Side-chain swaps in a minibinder against a DUF1059 protein

The target was a DUF1059 domain-containing protein from the PVC group of bacteria, or possibly one domain of it. Its site combined strand, loop and helix residues, with hydrophobic side chains among acidic ones.

Target sequence: MNATFGGRRTEREMTMSNLNVQLCPETGICSIVKADGHKIDLMPDEVNALRDAAGDQEAIRNALAEVDPDFAGGLEPGEIAQVSKRLK

Starting 88-residue binder: SEELEELPPEVEEALEELEEYARENPGTPGEEIIEIAIEIAGLSPEEVEEIREHFRRMLSAISPALLVIFIRRWLRRQRRERREEAAQ

Here is the predicted structure of the unmutated complex.
């Protein structure tokens, strides 16, 4: 019971992959830090573009790629979903 | 886009120096940073109005080094957009 449901789904659902999303409410600026330390800082209009793309994984990746293609290209789908969730 | 349009090399070099200066002098007012960047980039009067409006809320709210990073990104984006419009 515990072994089966925990192993496969937990690894796939380990979107707790240490993506650190920090939104400053006063400035509207967002910082996103990957587990490897790669950081991206987003201006308010870039954050709004991500919010507008919410629910569309490819649109979110494309919006991030406008800022830093290497950052965006390395994101897993679960990390992209985490970005969308945190900015909502 | 996968590769952002580069600014003219002399402009990029001067903005890199401004970014380093801003990093070494975190007390520099954002208003001074943006005016220096405007002069370095040689912006038209219309572009000056646009950049000042875009960054107005950020000038006193973020570090001068981050402000330079954002200004450089904004400038490259503007150059790319004008190029894409001309190619359409």
């Amino acid at each position: 019971m515990n072994a089966t449901f925990g192993g496969r789904r937990t690894e796939r659902e380990m979107t707790m992959s240490n993506l650190n999303v920090q939104l400053c409410p006063e400035t509207g600026i967002c910082s996103i830090v990957k587990a490897d330390g790669h950081k991206i800082d987003l201006m308010p209009d870039e954050v709004n573009a991500l919010r507008d793309a919410a629910g569309d994984q490819e649109a979110i990746r494309n919006a991030l790629a406008e800022v830093d293609p290497d950052f965006a290209g390395g994101l897993e789908p679960g990390e992209i979903a985490q970005v969308s969730k945190r900015l909502k | 886009s996968e590769e952002l349009e580069e600014l003219p090399p002399e402009v990029e070099e001067a903005l890199e120096e401004l970014e380093e200066y801003a990093r070494e002098n975190p007390g520099t007012p954002g208003e001074e940073i943006i005016e220096i960047a405007i002069e370095i980039a040689g912006l038209s009067p219309e572009e000056v109005e646009e950049i000042r409006e875009h960054f107005r809320r950020m000038l006193s709210a973020i570090s001068p080094a981050l402000l330079v990073i954002f200004i450089r990104r904004w400038l490259r984006r503007q150059r790319r957009e004008r190029r894409e419009e001309a190619a359409q």

On the target, Ile29, Leu42, Met43 and Pro44 offered nonpolar surface, while Asp41, Asp45 and Glu46 carried negative charge. The binder met them mainly with its third and fourth helices. Each step made one swap in the best binder so far, called the reference. All structures and binding effects were computed rather than measured.

Consider first Met58→Trp, which was predicted to worsen binding greatly. On the binder's third helix, methionine had rested against target Ile29 and Pro44. Tryptophan kept both and added Thr27 and Met43, but binder His54 lost target Asp45. The bulky ring may have pushed the neighbouring interface out of place.

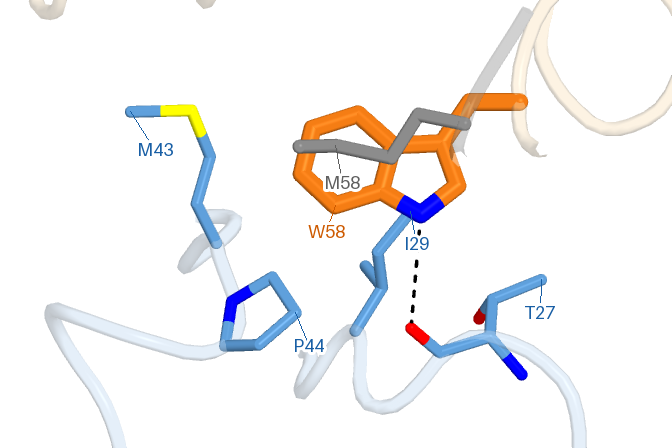
Met58→Trp is shown with the old side chain gray, the new one orange, and target Thr27, Ile29, Met43 and Pro44 blue. The close-ups each come from a single predicted structure, whose polar contacts are dashed; the text counts only contacts that most of the models share.

With Phe70→Gln present, the binder's modelled hold loosened sharply. From the fourth helix, phenylalanine had covered target Ile29, Asp41, Leu42 and Met43. The glutamine variant could not be placed reliably, perhaps because a polar amide was a poor match for this largely nonpolar patch.

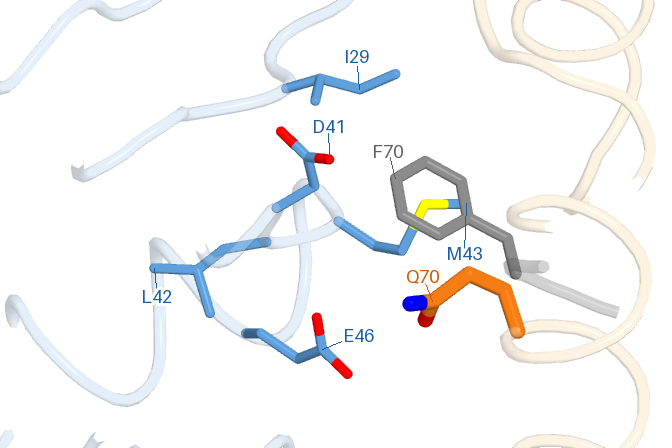
Phe70→Gln is shown with target Ile29, Asp41, Leu42, Met43 and Glu46.

The short version for Phe70→Trp: much worse predicted binding. Phenylalanine's contacts again gave way to an uncertain arrangement. Tryptophan is aromatic too, so its greater size or different shape was a plausible cause.

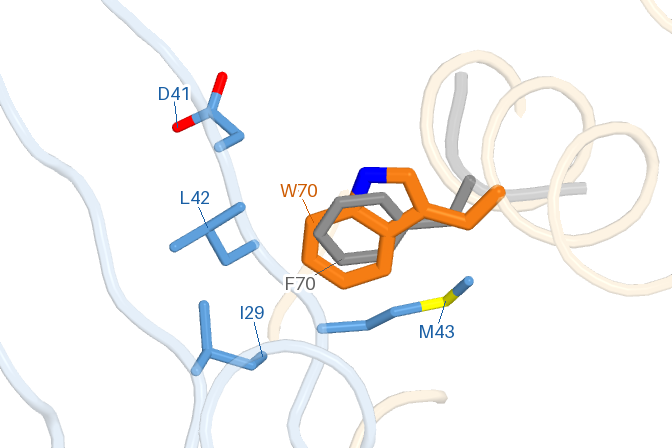
Phe70→Trp is shown with target Ile29, Asp41, Leu42 and Met43.

The computed call for Phe70→Leu was a loss. Leucine kept target Met43 but let go of Ile29, Asp41 and Leu42, and binder His54 parted from target Asp45. A smaller hydrophobic group apparently did only part of the ring's job.

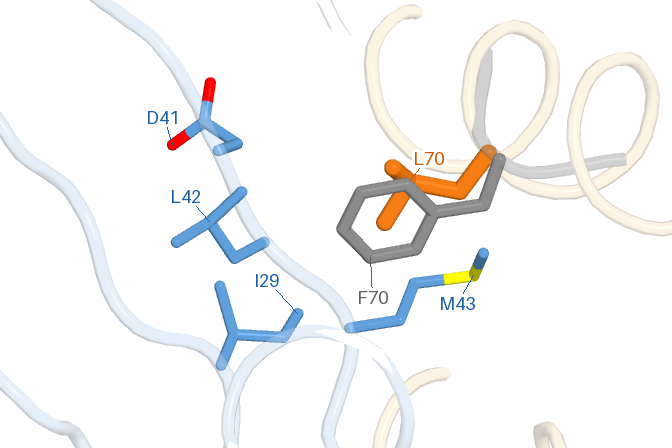
Phe70→Leu appears beside target Ile29, Asp41, Leu42 and Met43.

Consider next His54→Phe, which was predicted to improve binding. Histidine, on the third helix, had leaned on target Asp45. Phenylalanine kept that contact and also reached Met43, whose flexible, sulfur-containing side chain sits well against aromatic rings. The added nonpolar contact probably explained the gain, and this design became the reference.

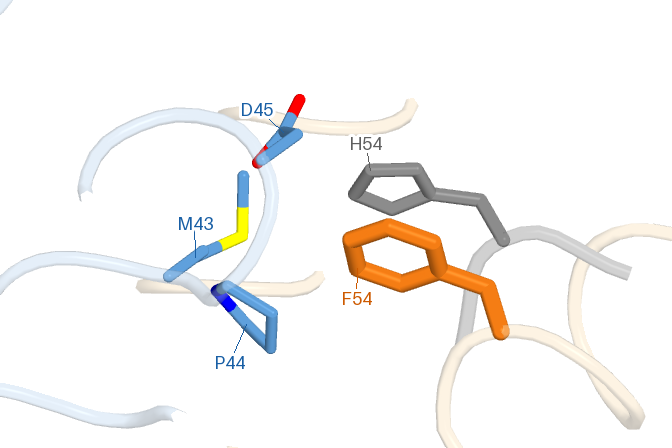
His54→Phe appears beside target Met43, Pro44 and Asp45.

Once Phe70→Val was present, the predicted hold loosened greatly, with no dependable placement on the target. Short, branched valine probably could not span the surface from target Ile29 to Met43 as the ring had.

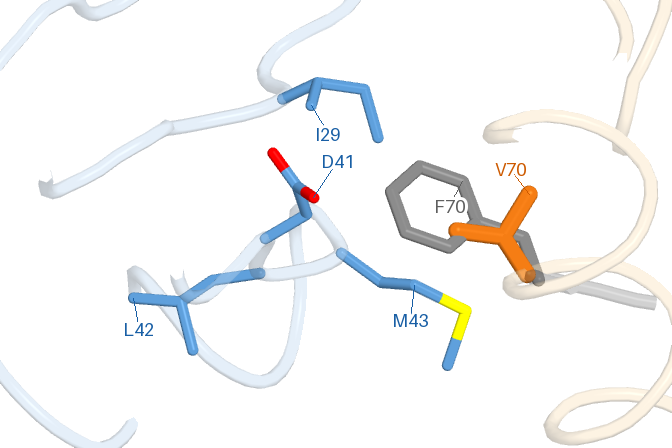
Phe70→Val is drawn with target Ile29, Asp41, Leu42 and Met43.

The short version for Phe70→Tyr: binding was predicted to be far weaker. Tyrosine added only a hydroxyl to the ring that had covered the target's nonpolar patch, yet no trustworthy complex emerged. That hydroxyl may have lacked room or a hydrogen-bond partner.

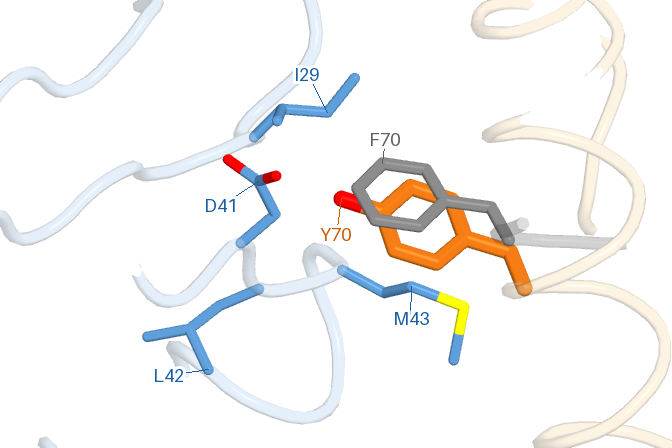
Phe70→Tyr is drawn with target Ile29, Asp41, Leu42 and Met43.

The predicted call for Arg57→Gln was a loss. In this reference, the third-helix arginine donated a hydrogen bond to the backbone of target Glu26. The shorter glutamine only grazed Glu26 and Thr27 in that loop, so losing the bond was a plausible cost.

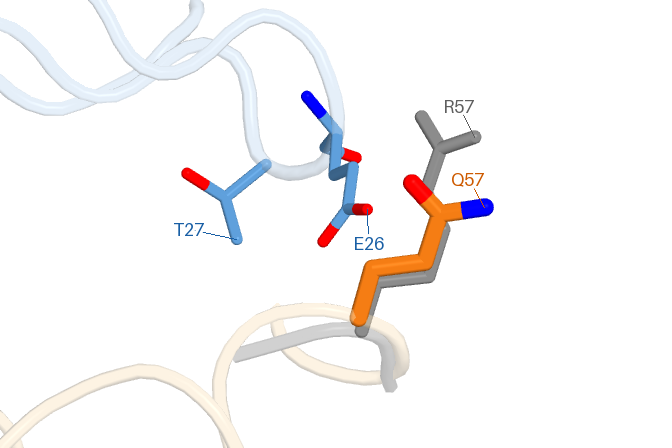
Arg57→Gln is shown with target Glu26 and Thr27.

Consider Phe70→Leu again, now alongside binder Phe54, where it worsened predicted binding. Leucine reached target Ile29 as well as Met43 this time, but still missed Asp41 and Leu42. The ring's reach to that strand seemed to matter in either background.

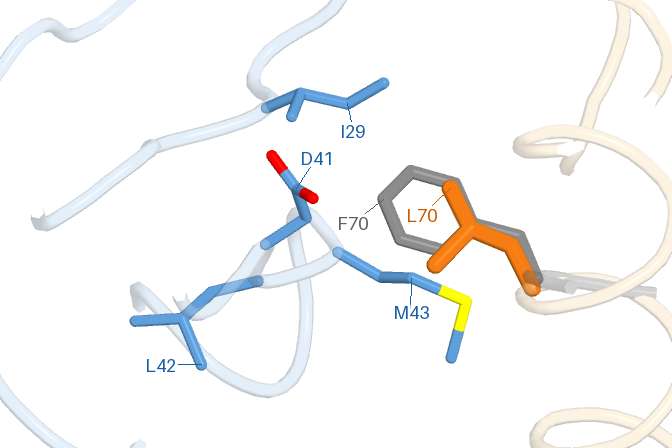
Phe70→Leu is shown with target Ile29, Asp41, Leu42 and Met43.

With Phe70→Arg in place, the expected hold loosened drastically, and the binder's position became uncertain. Although the target had acids nearby, phenylalanine had occupied mostly hydrophobic surroundings, where burying a charge was probably costly.

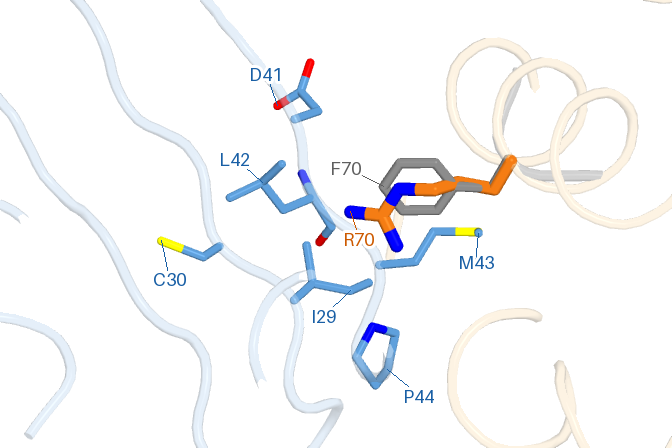
Phe70→Arg is laid onto the earlier design's pose, near target Ile29, Cys30, Asp41, Leu42, Met43 and Pro44.

The short version for Arg77→Lys: better modelled binding. On the fourth helix, arginine had formed salt bridges with target Asp45 and Glu46 and lain against the latter. Lysine preserved all of this and added contact with Met43. Its slimmer tip may have let the hydrocarbon stem settle against methionine while the charges stayed paired. This design, carrying Phe54 and Lys77, became the reference.

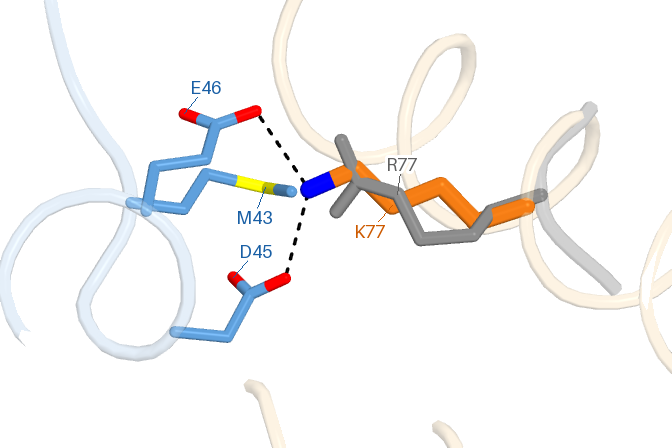
Arg77→Lys appears beside target Met43, Asp45 and Glu46.

The computed call for Phe55→Met was a loss. This third-helix phenylalanine had touched target Met43, whereas methionine made no lasting contact with the target. A flexible chain presumably filled the space less dependably than a rigid ring.

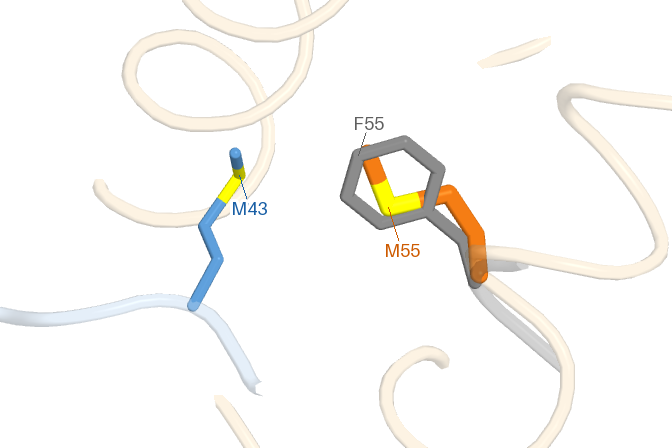
Phe55→Met appears beside target Met43.

Consider Arg57→Leu, which left predicted binding about the same. In this reference, arginine merely brushed target Glu26 and Thr27, and leucine did likewise. Unlike in the glutamine step, there was no hydrogen bond to lose, which may explain the difference, though both the background and the replacement differed. The reference kept arginine.

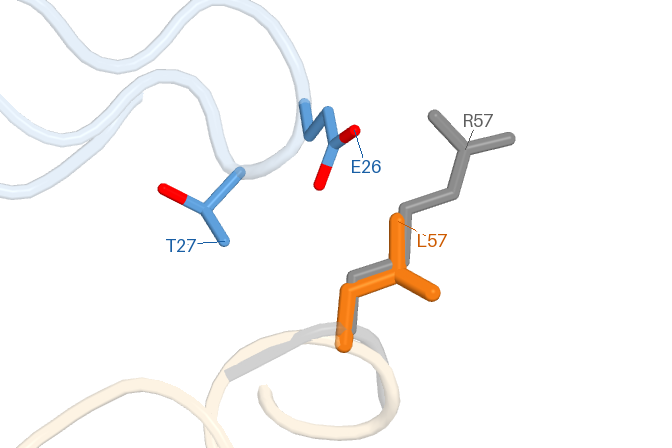
Arg57→Leu is drawn with target Glu26 and Thr27.

When Phe70→Tyr was present in this newer reference, the modelled hold again loosened sharply. This time the binder could be placed: tyrosine met target Ile29, Asp41 and Met43 but missed Leu42. Binder Leu66 also lost target Asp41, and binder Lys77 lost target Met43, suggesting that making room for the hydroxyl disturbed the neighbours.

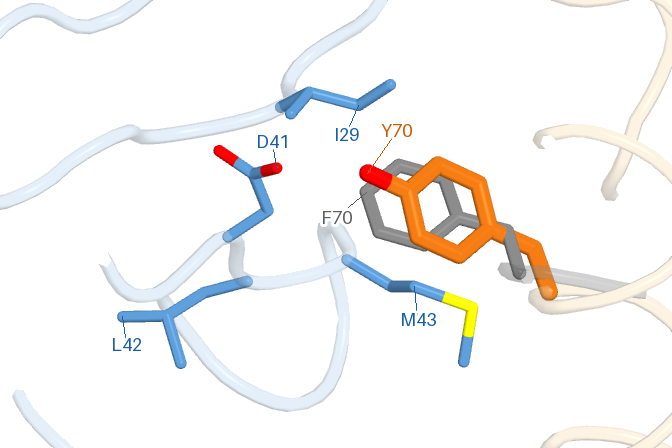
Phe70→Tyr appears beside target Ile29, Asp41, Leu42 and Met43.

The short version for Leu66→Val: binding was expected to worsen. Leucine, on the fourth helix, had rested against target Asp41. Valine, one carbon smaller, scarcely reached it, so length seemed to matter as well as hydrophobicity.

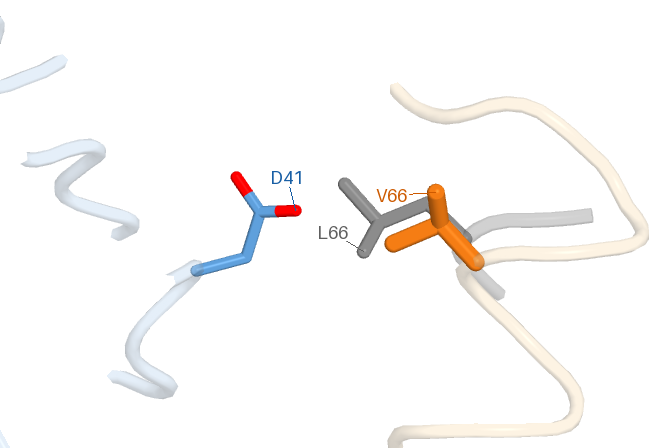
Leu66→Val is shown with target Asp41.

The predicted call for Arg73→Asp was a large loss. This fourth-helix arginine had hydrogen-bonded to the backbone of target Asp41, lain along Met43 and formed a salt bridge with Glu46. With aspartate, no reliable complex was found. A short, negative side chain probably forfeited those interactions and repelled the target's acids.

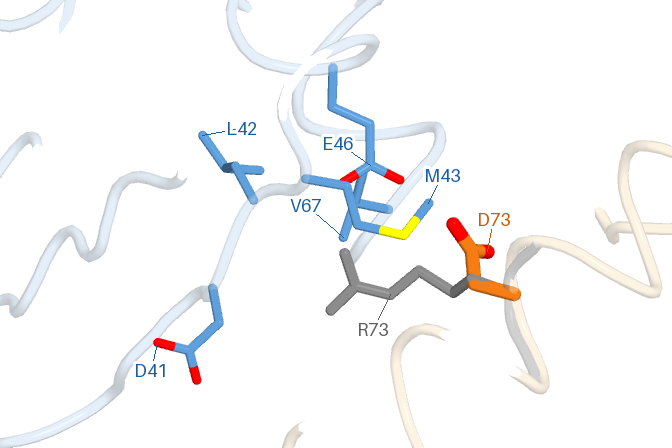
Arg73→Asp is laid onto the earlier design's pose, near target Asp41, Leu42, Met43, Glu46 and Val67.

The best design overall carried His54→Phe and Arg77→Lys. It had a confidently modelled interface and was predicted to bind far better than the start.

Final binder sequence: SEELEELPPEVEEALEELEEYARENPGTPGEEIIEIAIEIAGLSPEEVEEIREFFRRMLSAISPALLVIFIRRWLRKQRRERREEAAQ

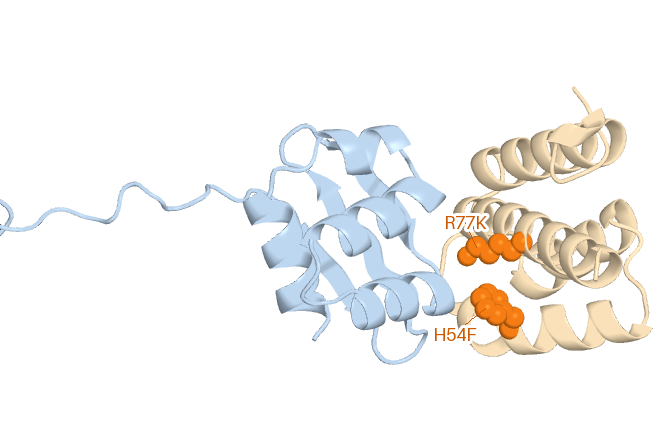
The whole final complex shows the target in pale blue and the binder in pale orange, with binder Phe54 and Lys77 as orange spheres.

What, then, did this target want from a binder? The predictions favored nonpolar cover around target Met43, which both retained swaps newly contacted. That meant phenylalanine at binder positions 54, 55 and especially 70, where every replacement tried fared worse, leucine least severely. Beside these, binder Met58 was preferred to tryptophan against target Ile29 and Pro44, and binder Leu66 to valine against target Asp41. Binder Ile62 also touched target Ile29 but was never varied.

Toward the target's acids, the predictions favored long, positive side chains: binder Arg73 facing target Glu46, and binder Lys77 facing target Asp45 and Glu46. Binder Arg57 seemed useful only when it reached the target's backbone. The changes to avoid were extra bulk at binder position 58, loss of the ring at 55, shortening at 66, negative charge at 73, and any tested departure from phenylalanine at 70.